The starting design is an antibody Fv, a VH and VL pair, that sits on a DUF4325 domain-containing protein from Lactococcus. Every structure and binding effect described here comes from computation; none was measured. Residues are numbered sequentially along each chain shown.

Target sequence: MRIILNFDKTTSRLAGNPYGKEVYHSQVEDKYINYSEPLTVVFPDNIKKVASSFVQGFFTVLVSKIGYEGIEEKVTIEAGSPKIAEDILGRIR
Starting design: VH: QVQLQQSGAELARPGASVKLSCKASGYTSTKIRLSWVKQRTGQGLEWIGENDLYYGYTYHNEKFRGKATLTADKSSSTAYVQLSSLTSEDSAVYFCARAYSFIGFAYWGQGTLVTVSA VL: DVLMTQTPLSLPVSLGDQASISCRSSQSLENIFGVTKLEWYLQKPGQSPKLLIYKVSNRASGVPDRFSGSGSGTDFTLKISRVEAEDLGVYYCFQGVQKPYTFGGGTKLEIK

Co-folded model of the target and the binder:
């Protein structure tokens, strides 16, 4: 399953645990219900930086459902560059 | 079965460069992260850095800036460390290890001995 | 960088003794989900390091139950309930939470 996250086009930095939770709830939670399937989460090219607080909030529900092992196994991050994608995954680790 | 095969021992003169390799095999997963670890004779372990072969990202420990350069070839599942401007301080065994985010370094290569002598 | 301090540097024992090795970190080893990324490795003479314990207290596959890890915050302990000859070597603690990842200085477990 591939989900392209939607943000205001002027937004370049994502931060805040409550905001991360809100984005997951509104854009992912109702779509990704079969946790045996892989999930690709796409951060649009205008997003240049994602803070640890956002990552914590965004993945809270999914960690509770499939654990870290499940996230590493099932989730792939796509972003404007490989560095941004690795930075996001590195915060979960 | 997961295997990390490292290149053979190196004997080099001061000021030279050597390039060490670590090939990962026995996995079907495309998500491979390989770390490099230095150990001087009778000394402890030092983490040099890692290659993420899936995302194509490399982290260099600042302690080894200018000394160790990490590269990789995703198609062959091979990580490399190049050691430049060699001195006696670079004489060590260099290990590669496969990192898992929740288990740690469960798999290690056999180590590559680098000897720098005049 | 996270400093990892091990004590003792050398731990002489008799076979069958209990052994205890301490590791202290200069800061918390918890990731953003509260998981403590503290690991223990054993390196026997002439061998590559071997993972013993991950996430403070979880034994890696094939590691005997005489090995146990504990701790919280910045203070961690590895215990061996009954030392066997195959347990001799150098033990390292390791943090995997913040790059650069760092090892402790090592504790040599050796016969008296």
């Amino acid at each position: 399953m591939r989900i392209i996250l939607n943000f205001d086009k002027t937004t370049s930095r994502l931060a805040g645990n409550p905001y991360g939770k809100e984005v997951y709830h509104s854009q992912v939670e109702d779509k990704y219900i079969n946790y045996s399937e892989p999930l690709t989460v796409v951060f649009p090219d205008n997003i240049k930086k994602v803070a640890s607080s956002f990552v914590q909030g965004f993945f809270t529900v999914l960690v509770s459902k499939i654990g870290y092992e499940g996230i590493e196994e099932k989730v792939t991050i796509e972003a404007g560059s490989p560095k941004i994608a690795e930075d996001i995954l590195g915060r979960i680790r | 079965q997961v295997q990390l095969q490292q290149s053979g021992a190196e004997l080099a003169r001061p000021g030279a460069s050597v390039k060490l390799s670590c090939k990962a095999s026995g996995y079907t997963s495309t998500k491979i992260r390989l770390s490099w670890v230095k150990q001087r004779t009778g000394q402890g372990l030092e983490w040099i850095g890692e290659n993420d072969l899936y995302y194509g990202y490399t982290y260099h420990n600042e302690k080894f800036r200018g000394k160790a350069t990490l590269t990789a070839d995703k198609s062959s599942s091979t990580a490399y460390v190049q050691l430049s401007s060699l001195t006696s301080e670079d004489s060590a065994v260099y290990f590669c290890a496969r990192a898992y985010s929740f288990i740690g370094f469960a798999y290690w290569g056999q180590g590559t001995l680098v000897t720098v002598s005049a | 960088d996270v400093l990892m301090t091990q004590t003792p540097l050398s731990l002489p024992v008799s076979l069958g003794d209990q052994a205890s090795i301490s590791c202290r970190s200069s800061q918390s080893l918890e990731n953003i989900f509260g998981v403590t990324k503290l690991e223990w490795y054993l390196q026997k003479p002439g061998q590559s390091p071997k993972l013993l314990i991950y996430k403070v207290s979880n034994r890696a596959s094939g590691v005997p139950d005489r090995f146990s890890g504990s701790g919280s915050g910045t203070d961690f302990t590895l215990k061996i309930s009954r030392v066997e000859a195959e347990d001799l070597g150098v033990y390292y603690c390791f943090q995997g939470v913040q790059k650069p990842y760092t090892f402790g200085g090592g504790t040599k477990l050796e016969i008296k």

In the modelled complex, VH covers a charged patch of the target. Lys31 hydrogen-bonds to the backbone of the target's Glu72 and Val75, Arg33 forms a salt bridge with its Glu72, and Asp52 forms one with its Arg93. Tyr55 and Tyr57 lie nearby, over the target's helix around Ala85, Glu86 and Leu89. VL supplies the greasier contacts: Ile32 and Phe33 of CDR-L1 meet the target's Val55, Gln56, Phe59, Val63 and Ile92, while Lys55 forms a salt bridge with its Glu69. Each design below changes the parent, the best design so far.

Q: Is VH Asp52Leu expected to increase the affinity of the binder for the target?

A: No; a large decrease is expected, and the parent stays. In CDR-H2, Asp52 forms a salt bridge with the target's Arg93, though it also lies near the like-charged Glu86. The model cannot place the mutant reliably, so there are no new contacts to read. Leucine has no charge to offer Arg93, which probably matters here.

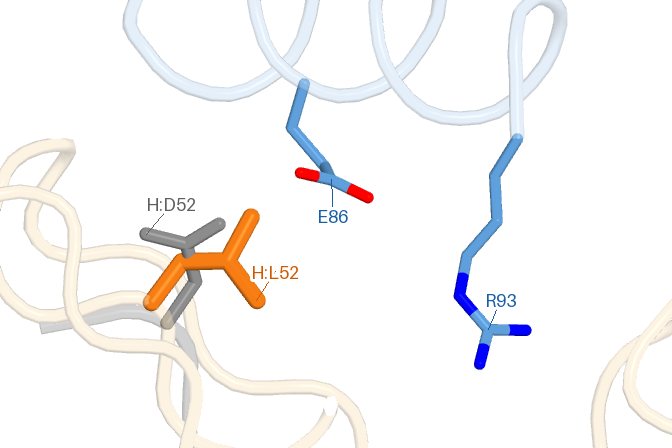
VH Asp52Leu in close-up, with the old side chain in gray, the new one in orange and the target's Glu86 and Arg93 in blue. Throughout, dashed lines are the polar contacts of just the one model drawn; the text goes by what most predictions agree on, which may be fewer bonds.

Q: Assume VH Lys31Leu were introduced. Is binding to the target predicted to drop?

A: Yes, predicted to drop by a wide margin; the parent is kept. Lys31, in CDR-H1, hydrogen-bonds through its side chain to the backbone of the target's Glu72 and Val75. No trustworthy pose emerges for the mutant. A leucine side chain cannot form hydrogen bonds, so the loss of these two is a likely reason.

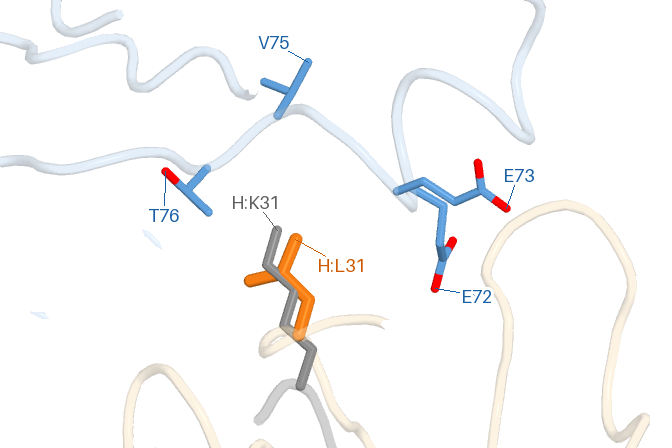
VH Lys31Leu in close-up, with the target's Glu72, Glu73, Val75 and Thr76.

Q: Is VH Asp52Trp likely to make the binder stickier toward the target?

A: No, likely far less sticky, so the parent remains. The position is again the CDR-H2 aspartate paired with the target's Arg93. The model gives no dependable placement for tryptophan. The new side chain is large and aromatic but uncharged, and its bulk probably does not make up for the missing negative charge.

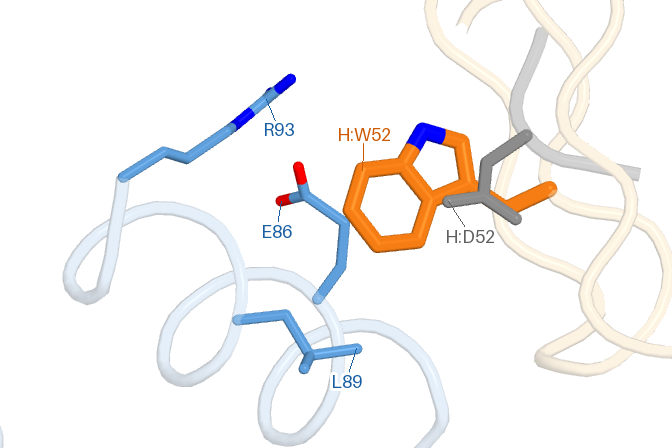
VH Asp52Trp in close-up, with the target's Glu86, Leu89 and Arg93.

Q: Is VH Phe105Leu expected to increase the affinity of the binder for the target?

A: Yes, an increase is expected, and this design becomes the parent. Residue 105 is in CDR-H3 but has no lasting contact with the target, as phenylalanine or as leucine. The one recorded change is elsewhere: VL Lys37 now rests against the target's Arg93. That hardly accounts for the gain, which the contacts leave unexplained.

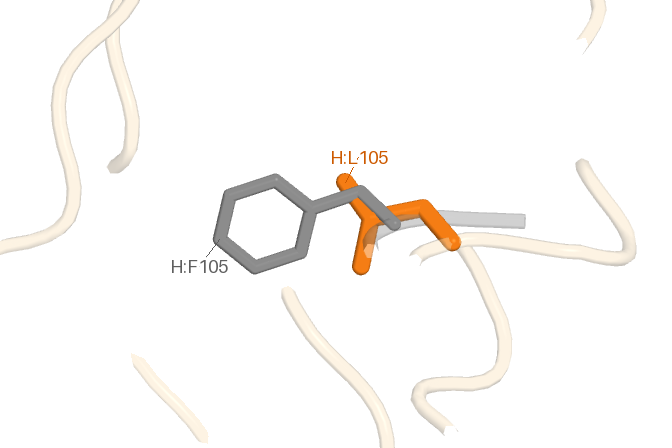
VH Phe105Leu in close-up; no target residue is close enough to be drawn.

Q: Assume VL Gly96Leu were introduced. Is binding to the target predicted to drop?

A: No, it's predicted to rise, and the mutation is carried forward. Residue 96, in CDR-L3, does not touch the target before or after. Changes elsewhere are mixed. VL Asn31 gains a hydrogen bond to the target's Tyr68, but VH Lys31 loses one to Thr76 and VH Ser101 loses its hydrogen bonds to Glu72. The contacts do not explain the result.

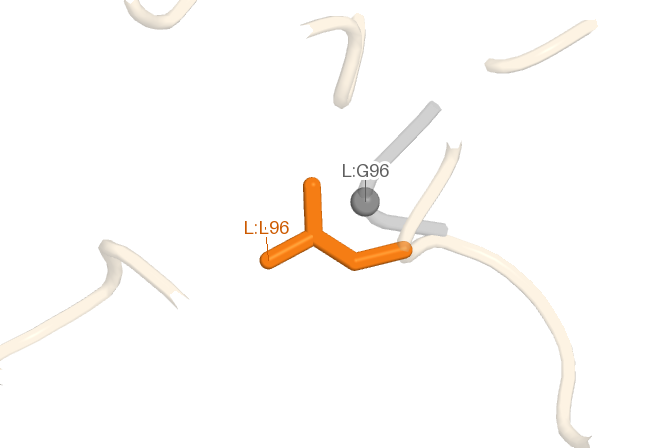
VL Gly96Leu in close-up; no target residue is close enough to be drawn.

Q: Is VL Phe33Tyr likely to make the binder stickier toward the target?

A: No, likely far less sticky; the parent stands. Phe33, in CDR-L1, packs against the target's Gln56, Phe59, Val63 and Ile92, a mostly greasy surface. The mutant has no reliable pose. Tyrosine keeps the aromatic ring but adds a polar hydroxyl, which may be poorly suited to these surroundings.

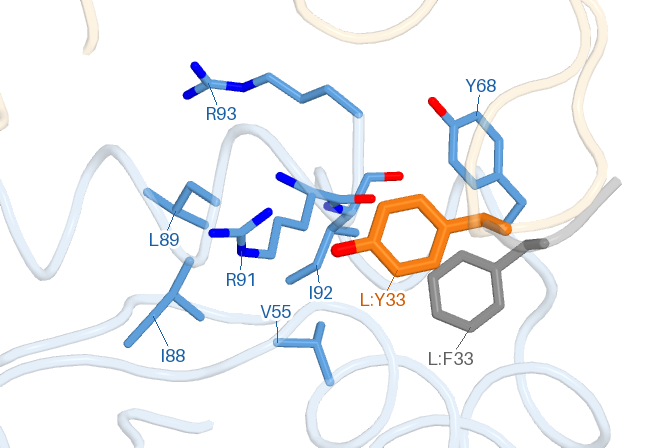
VL Phe33Tyr in close-up, the variant laid onto the earlier design's pose, with the target's Val55, Tyr68, Ile88, Leu89, Arg91, Ile92 and Arg93.

Q: Is the combination VH Tyr57Phe/Ser101Gly with VL Phe33Leu/Lys37Arg expected to increase the affinity of the binder for the target?

A: Yes, a large increase is expected, and all four mutations enter the parent. In CDR-H2, Tyr57 touches the target's Lys83 and Glu86, whereas Phe57 packs on Pro82, Ala85, Glu86 and Leu89. In CDR-H3, residue 101 has only a marginal contact with Glu72 either way. In CDR-L1, Leu33 keeps the target's Phe59 and Ile92 and adds Tyr68, but gives up Gln56 and Val63. Arg37 keeps Lys37's hydrogen bond to Tyr68 and its packing on Arg93, and adds a hydrogen bond to the backbone of Arg93. The wider greasy contact of Phe57 may help, but the four arrive together and their shares cannot be separated.

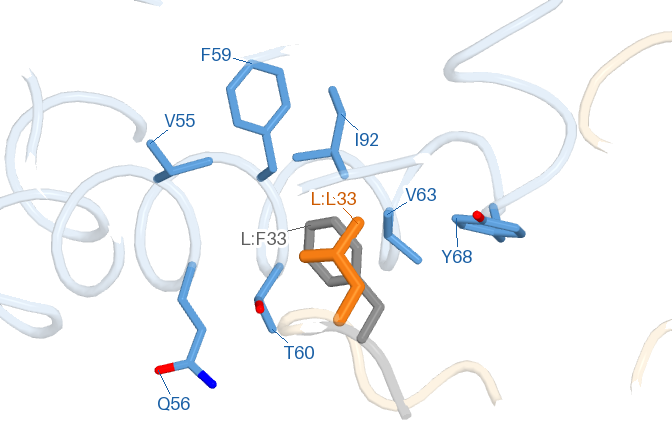
VL Phe33Leu in close-up, with the target's Val55, Gln56, Phe59, Thr60, Val63, Tyr68 and Ile92.

Q: Assume VH Tyr55Phe were introduced. Is binding to the target predicted to drop?

A: Yes, predicted to drop sharply; the parent is kept. Tyr55, in CDR-H2, packs on the target's Thr76 and Leu89 and hydrogen-bonds to the backbone of Ile77. Phe55 packs on Ala85, Glu86 and Leu89, but without the hydroxyl that hydrogen bond is gone. VH Arg33 also loses its salt bridge with Glu72. Losing polar contacts probably outweighs the added packing.

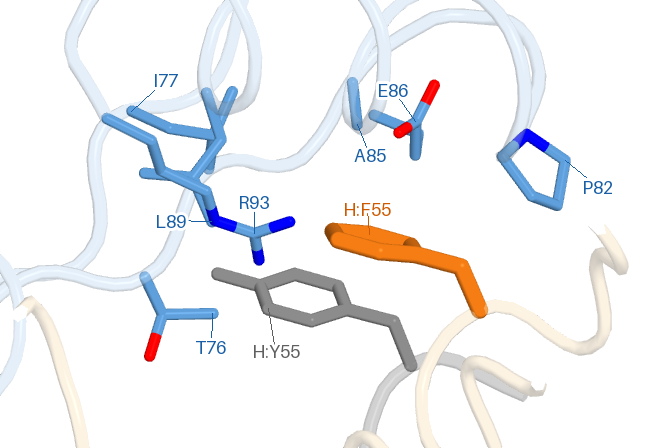
VH Tyr55Phe in close-up, with the target's Thr76, Ile77, Pro82, Ala85, Glu86, Leu89 and Arg93.

Q: Is VL Ile32His likely to make the binder stickier toward the target?

A: No, likely much less sticky, and the parent is unchanged. Ile32, in CDR-L1, packs on the target's Val55, Gln56 and Arg91, and its backbone hydrogen-bonds to Gln56. His32 instead touches Ser52 and Arg91, and the hydrogen bond is lost. Histidine is more polar than isoleucine, so it is probably a weaker partner for a residue like Val55.

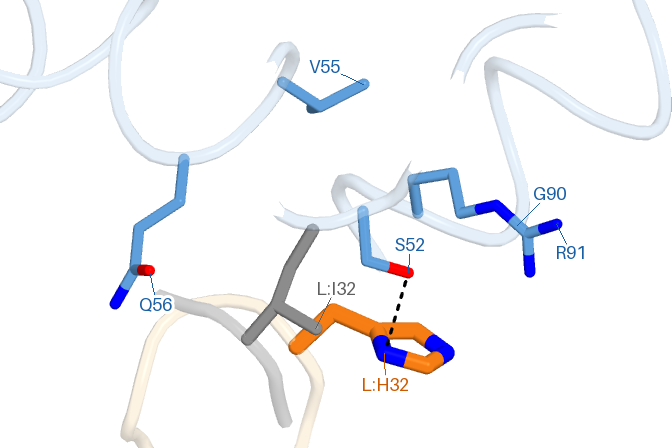
VL Ile32His in close-up, with the target's Ser52, Val55, Gln56, Gly90 and Arg91.

Q: Is VL Asn31His expected to increase the affinity of the binder for the target?

A: No; a large decrease is expected, so the parent stays. Asn31, in CDR-L1, hydrogen-bonds to the target's Tyr68 and to the backbone of Arg93. His31 gains packing on Tyr68, Ile92 and Arg93 and hydrogen-bonds to the backbone of Arg91 and Arg93, but loses the bond to Tyr68. Its neighbors Ile32, Leu33 and Arg37 each lose a packing contact. These losses may contribute, though the contacts at residue 31 alone would not suggest so large a fall.

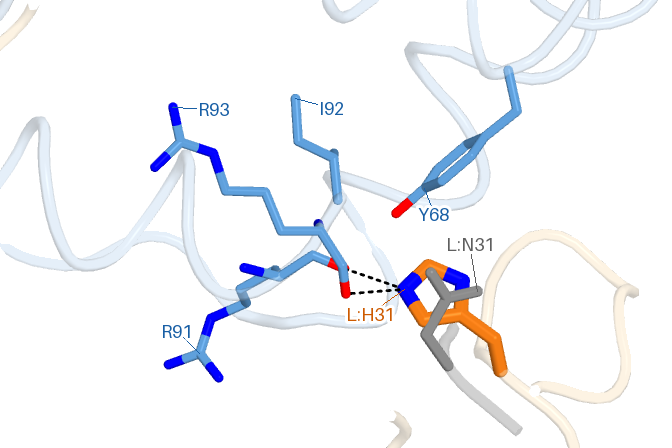
VL Asn31His in close-up, with the target's Tyr68, Arg91, Ile92 and Arg93.

Q: Assume VH Gly101Ala were introduced. Is binding to the target predicted to drop?

A: Yes, predicted to drop, though less steeply than with many of the other mutations; the parent remains. Gly101, in CDR-H3, only grazes the target's Glu72, and Ala101 packs on it. Meanwhile VL Arg37 loses both its packing on Arg93 and its hydrogen bond to that residue's backbone. Even one added methyl group may be unwelcome here, at a cost paid elsewhere in the interface.

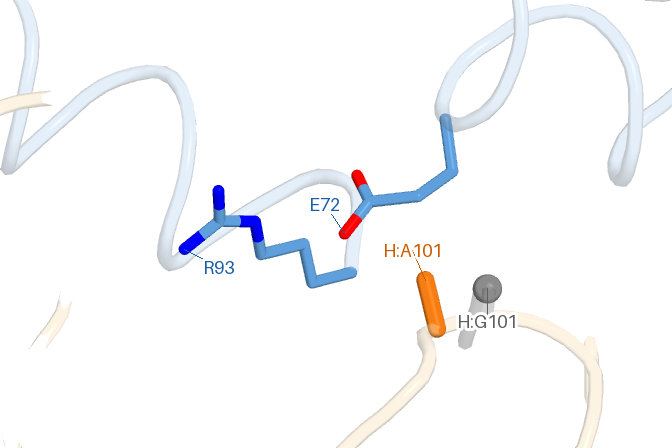
VH Gly101Ala in close-up, with the target's Glu72 and Arg93.

Q: Is VH Asp52Glu likely to make the binder stickier toward the target?

A: No, likely far less sticky; the parent is kept. Glutamate carries the same negative charge as aspartate on a longer side chain. Even so, the salt bridge with the target's Arg93 disappears, and Glu52 ends up near the like-charged Glu86. Charge alone therefore seems insufficient, and side-chain length probably matters too.

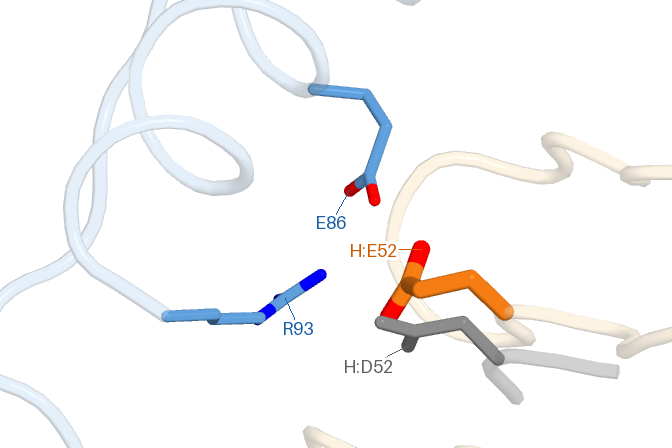
VH Asp52Glu in close-up, with the target's Glu86 and Arg93.

Q: Is VL Leu33Gly expected to increase the affinity of the binder for the target?

A: No; a large decrease is expected, and the parent stands. Leu33 packs on the target's Phe59, Tyr68 and Ile92. Glycine has no side chain to fill that role, which is the likely problem, although the mutant has no dependable pose to confirm it.

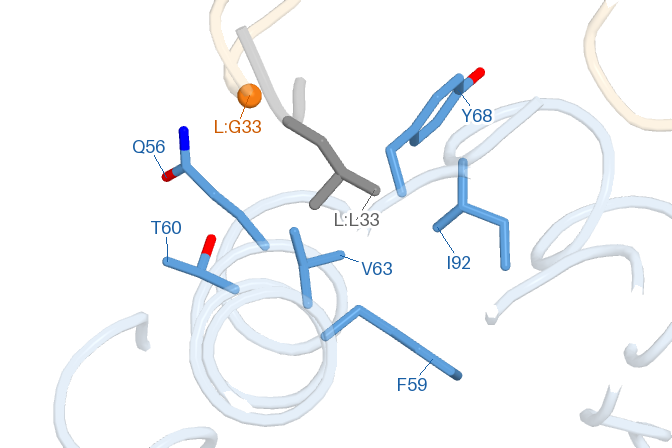
VL Leu33Gly in close-up, the variant laid onto the earlier design's pose, with the target's Gln56, Phe59, Thr60, Val63, Tyr68 and Ile92.

Q: Assume VH Asp52Gly were introduced. Is binding to the target predicted to drop?

A: Yes, predicted to drop heavily, so the parent stays. Gly52 makes no lasting contact with the target, and the salt bridge to Arg93 is gone. VH Tyr55 gains packing on Ala85 and Glu86 but loses Thr76. Removing the charged side chain is the simplest explanation.

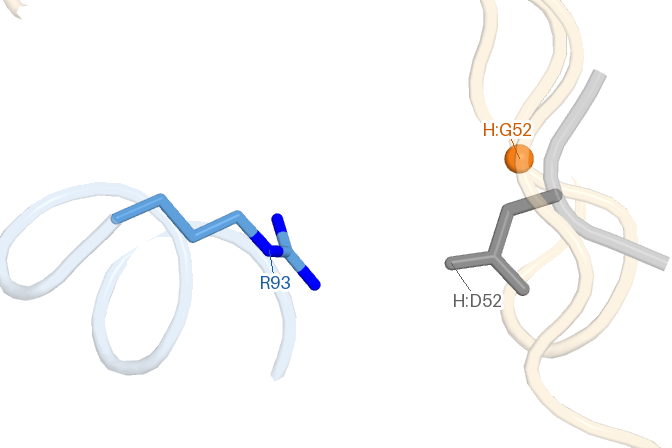
VH Asp52Gly in close-up, with the target's Arg93.

Q: Is VH Phe57Lys likely to make the binder stickier toward the target?

A: No, likely far less sticky, and the parent is unchanged. Lys57 does form a salt bridge with the target's Glu86, but the packing on Pro82, Ala85 and Leu89 is lost. VH Arg33 also loses its salt bridge with Glu72. The new charge pair probably does not repay the lost greasy contact.

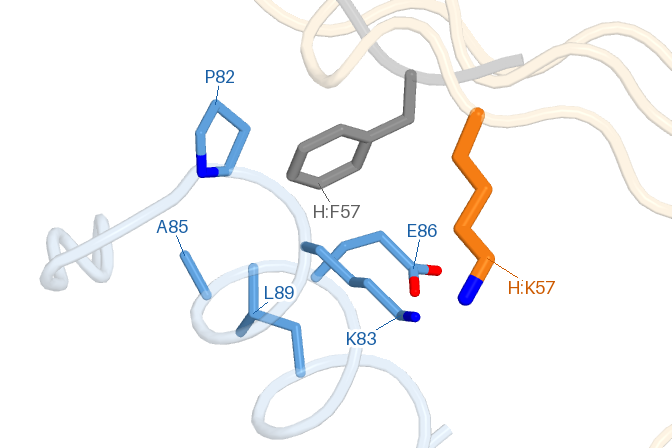
VH Phe57Lys in close-up, with the target's Pro82, Lys83, Ala85, Glu86 and Leu89.

Q: Is the combination VH Asp52Tyr/Phe102Leu with VL Leu33Val/Arg37Ser expected to increase the affinity of the binder for the target?

A: No; a large decrease is expected, and the parent is kept. The binder shifts on the target. Tyr52 packs on Leu89 in place of the salt bridge with Arg93. Leu102, in CDR-H3, keeps Tyr68 but trades Glu69 for Arg93. Val33 touches only Gln56, and Ser37 loses every contact Arg37 had with Tyr68 and Arg93. The lost charge at residue 52 may well contribute, but the combination cannot apportion the blame.

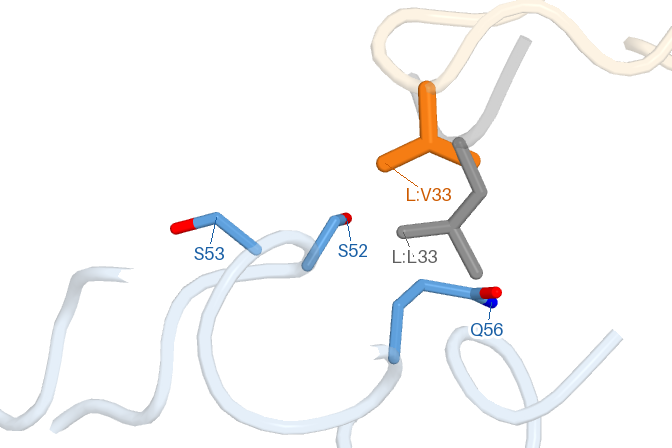
VL Leu33Val in close-up, the old binder laid onto the new pose, with the target's Ser52, Ser53 and Gln56.

Q: Assume VL Val35Trp were introduced. Is binding to the target predicted to drop?

A: Yes, predicted to drop by a large amount; the parent stays. Val35, in CDR-L1, packs on the target's Tyr68, and so does Trp35. But Asn31 and Arg37 lose their hydrogen bonds to Tyr68, and Leu33 loses its packing there. The much larger tryptophan probably crowds out its neighbors.

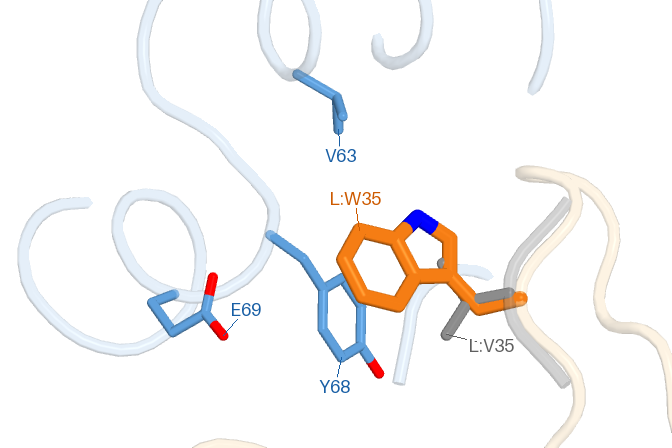
VL Val35Trp in close-up, with the target's Val63, Tyr68 and Glu69.

The overall best is therefore the parent that combines VH Tyr57Phe/Ser101Gly/Phe105Leu with VL Phe33Leu/Lys37Arg/Gly96Leu. It is predicted to bind far better than the starting design.

Final design: VH: QVQLQQSGAELARPGASVKLSCKASGYTSTKIRLSWVKQRTGQGLEWIGENDLYYGFTYHNEKFRGKATLTADKSSSTAYVQLSSLTSEDSAVYFCARAYGFIGLAYWGQGTLVTVSA VL: DVLMTQTPLSLPVSLGDQASISCRSSQSLENILGVTRLEWYLQKPGQSPKLLIYKVSNRASGVPDRFSGSGSGTDFTLKISRVEAEDLGVYYCFQLVQKPYTFGGGTKLEIK

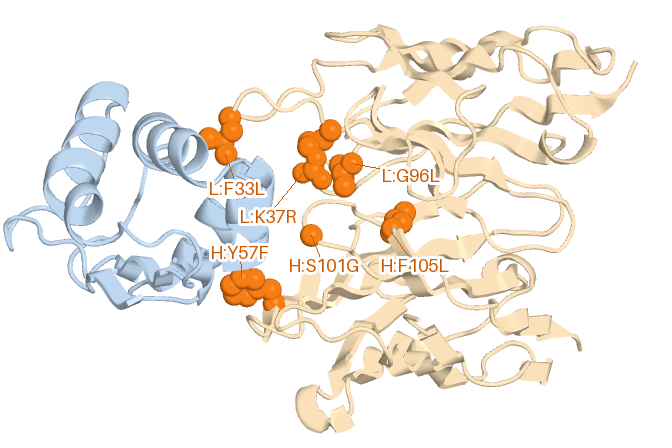
The whole final complex, with the target in pale blue, the binder in pale orange and the side chains that differ from the start as orange spheres.

Q: What does this target want from a binder?

A: The predictions favor a VH that answers charge precisely. Position 52 wants aspartate, facing the target's Arg93: leucine, tryptophan, glycine and even glutamate are each predicted to be much worse. Position 31 favors lysine over leucine, and position 55 favors tyrosine, hydroxyl included, over phenylalanine. Position 57 wants a greasy side chain over Pro82, Ala85 and Leu89; lysine fares badly there, while phenylalanine's own benefit over tyrosine is unproven because it came in a group. Position 101 favors glycine over alanine.

In VL, position 33 wants a greasy side chain against Phe59, Tyr68 and Ile92. Leucine is the choice in the best design, while glycine in its place, or tyrosine in place of the earlier phenylalanine, is predicted to be costly. Position 32 favors isoleucine over histidine, 31 asparagine over histidine, and 35 a small valine over tryptophan. Arginine at 37 makes useful-looking contacts with Tyr68 and Arg93, but it was only changed alongside other residues. VH Arg33 and VL Lys55 form salt bridges with Glu72 and Glu69, yet neither was varied.

Avoid removing or lengthening the acid at VH 52, putting polar groups into greasy contacts, and adding bulk beside Tyr68. Residues out of reach of the target can matter too: leucine at VH 105 and at VL 96 is each predicted to help, for reasons the contacts do not show.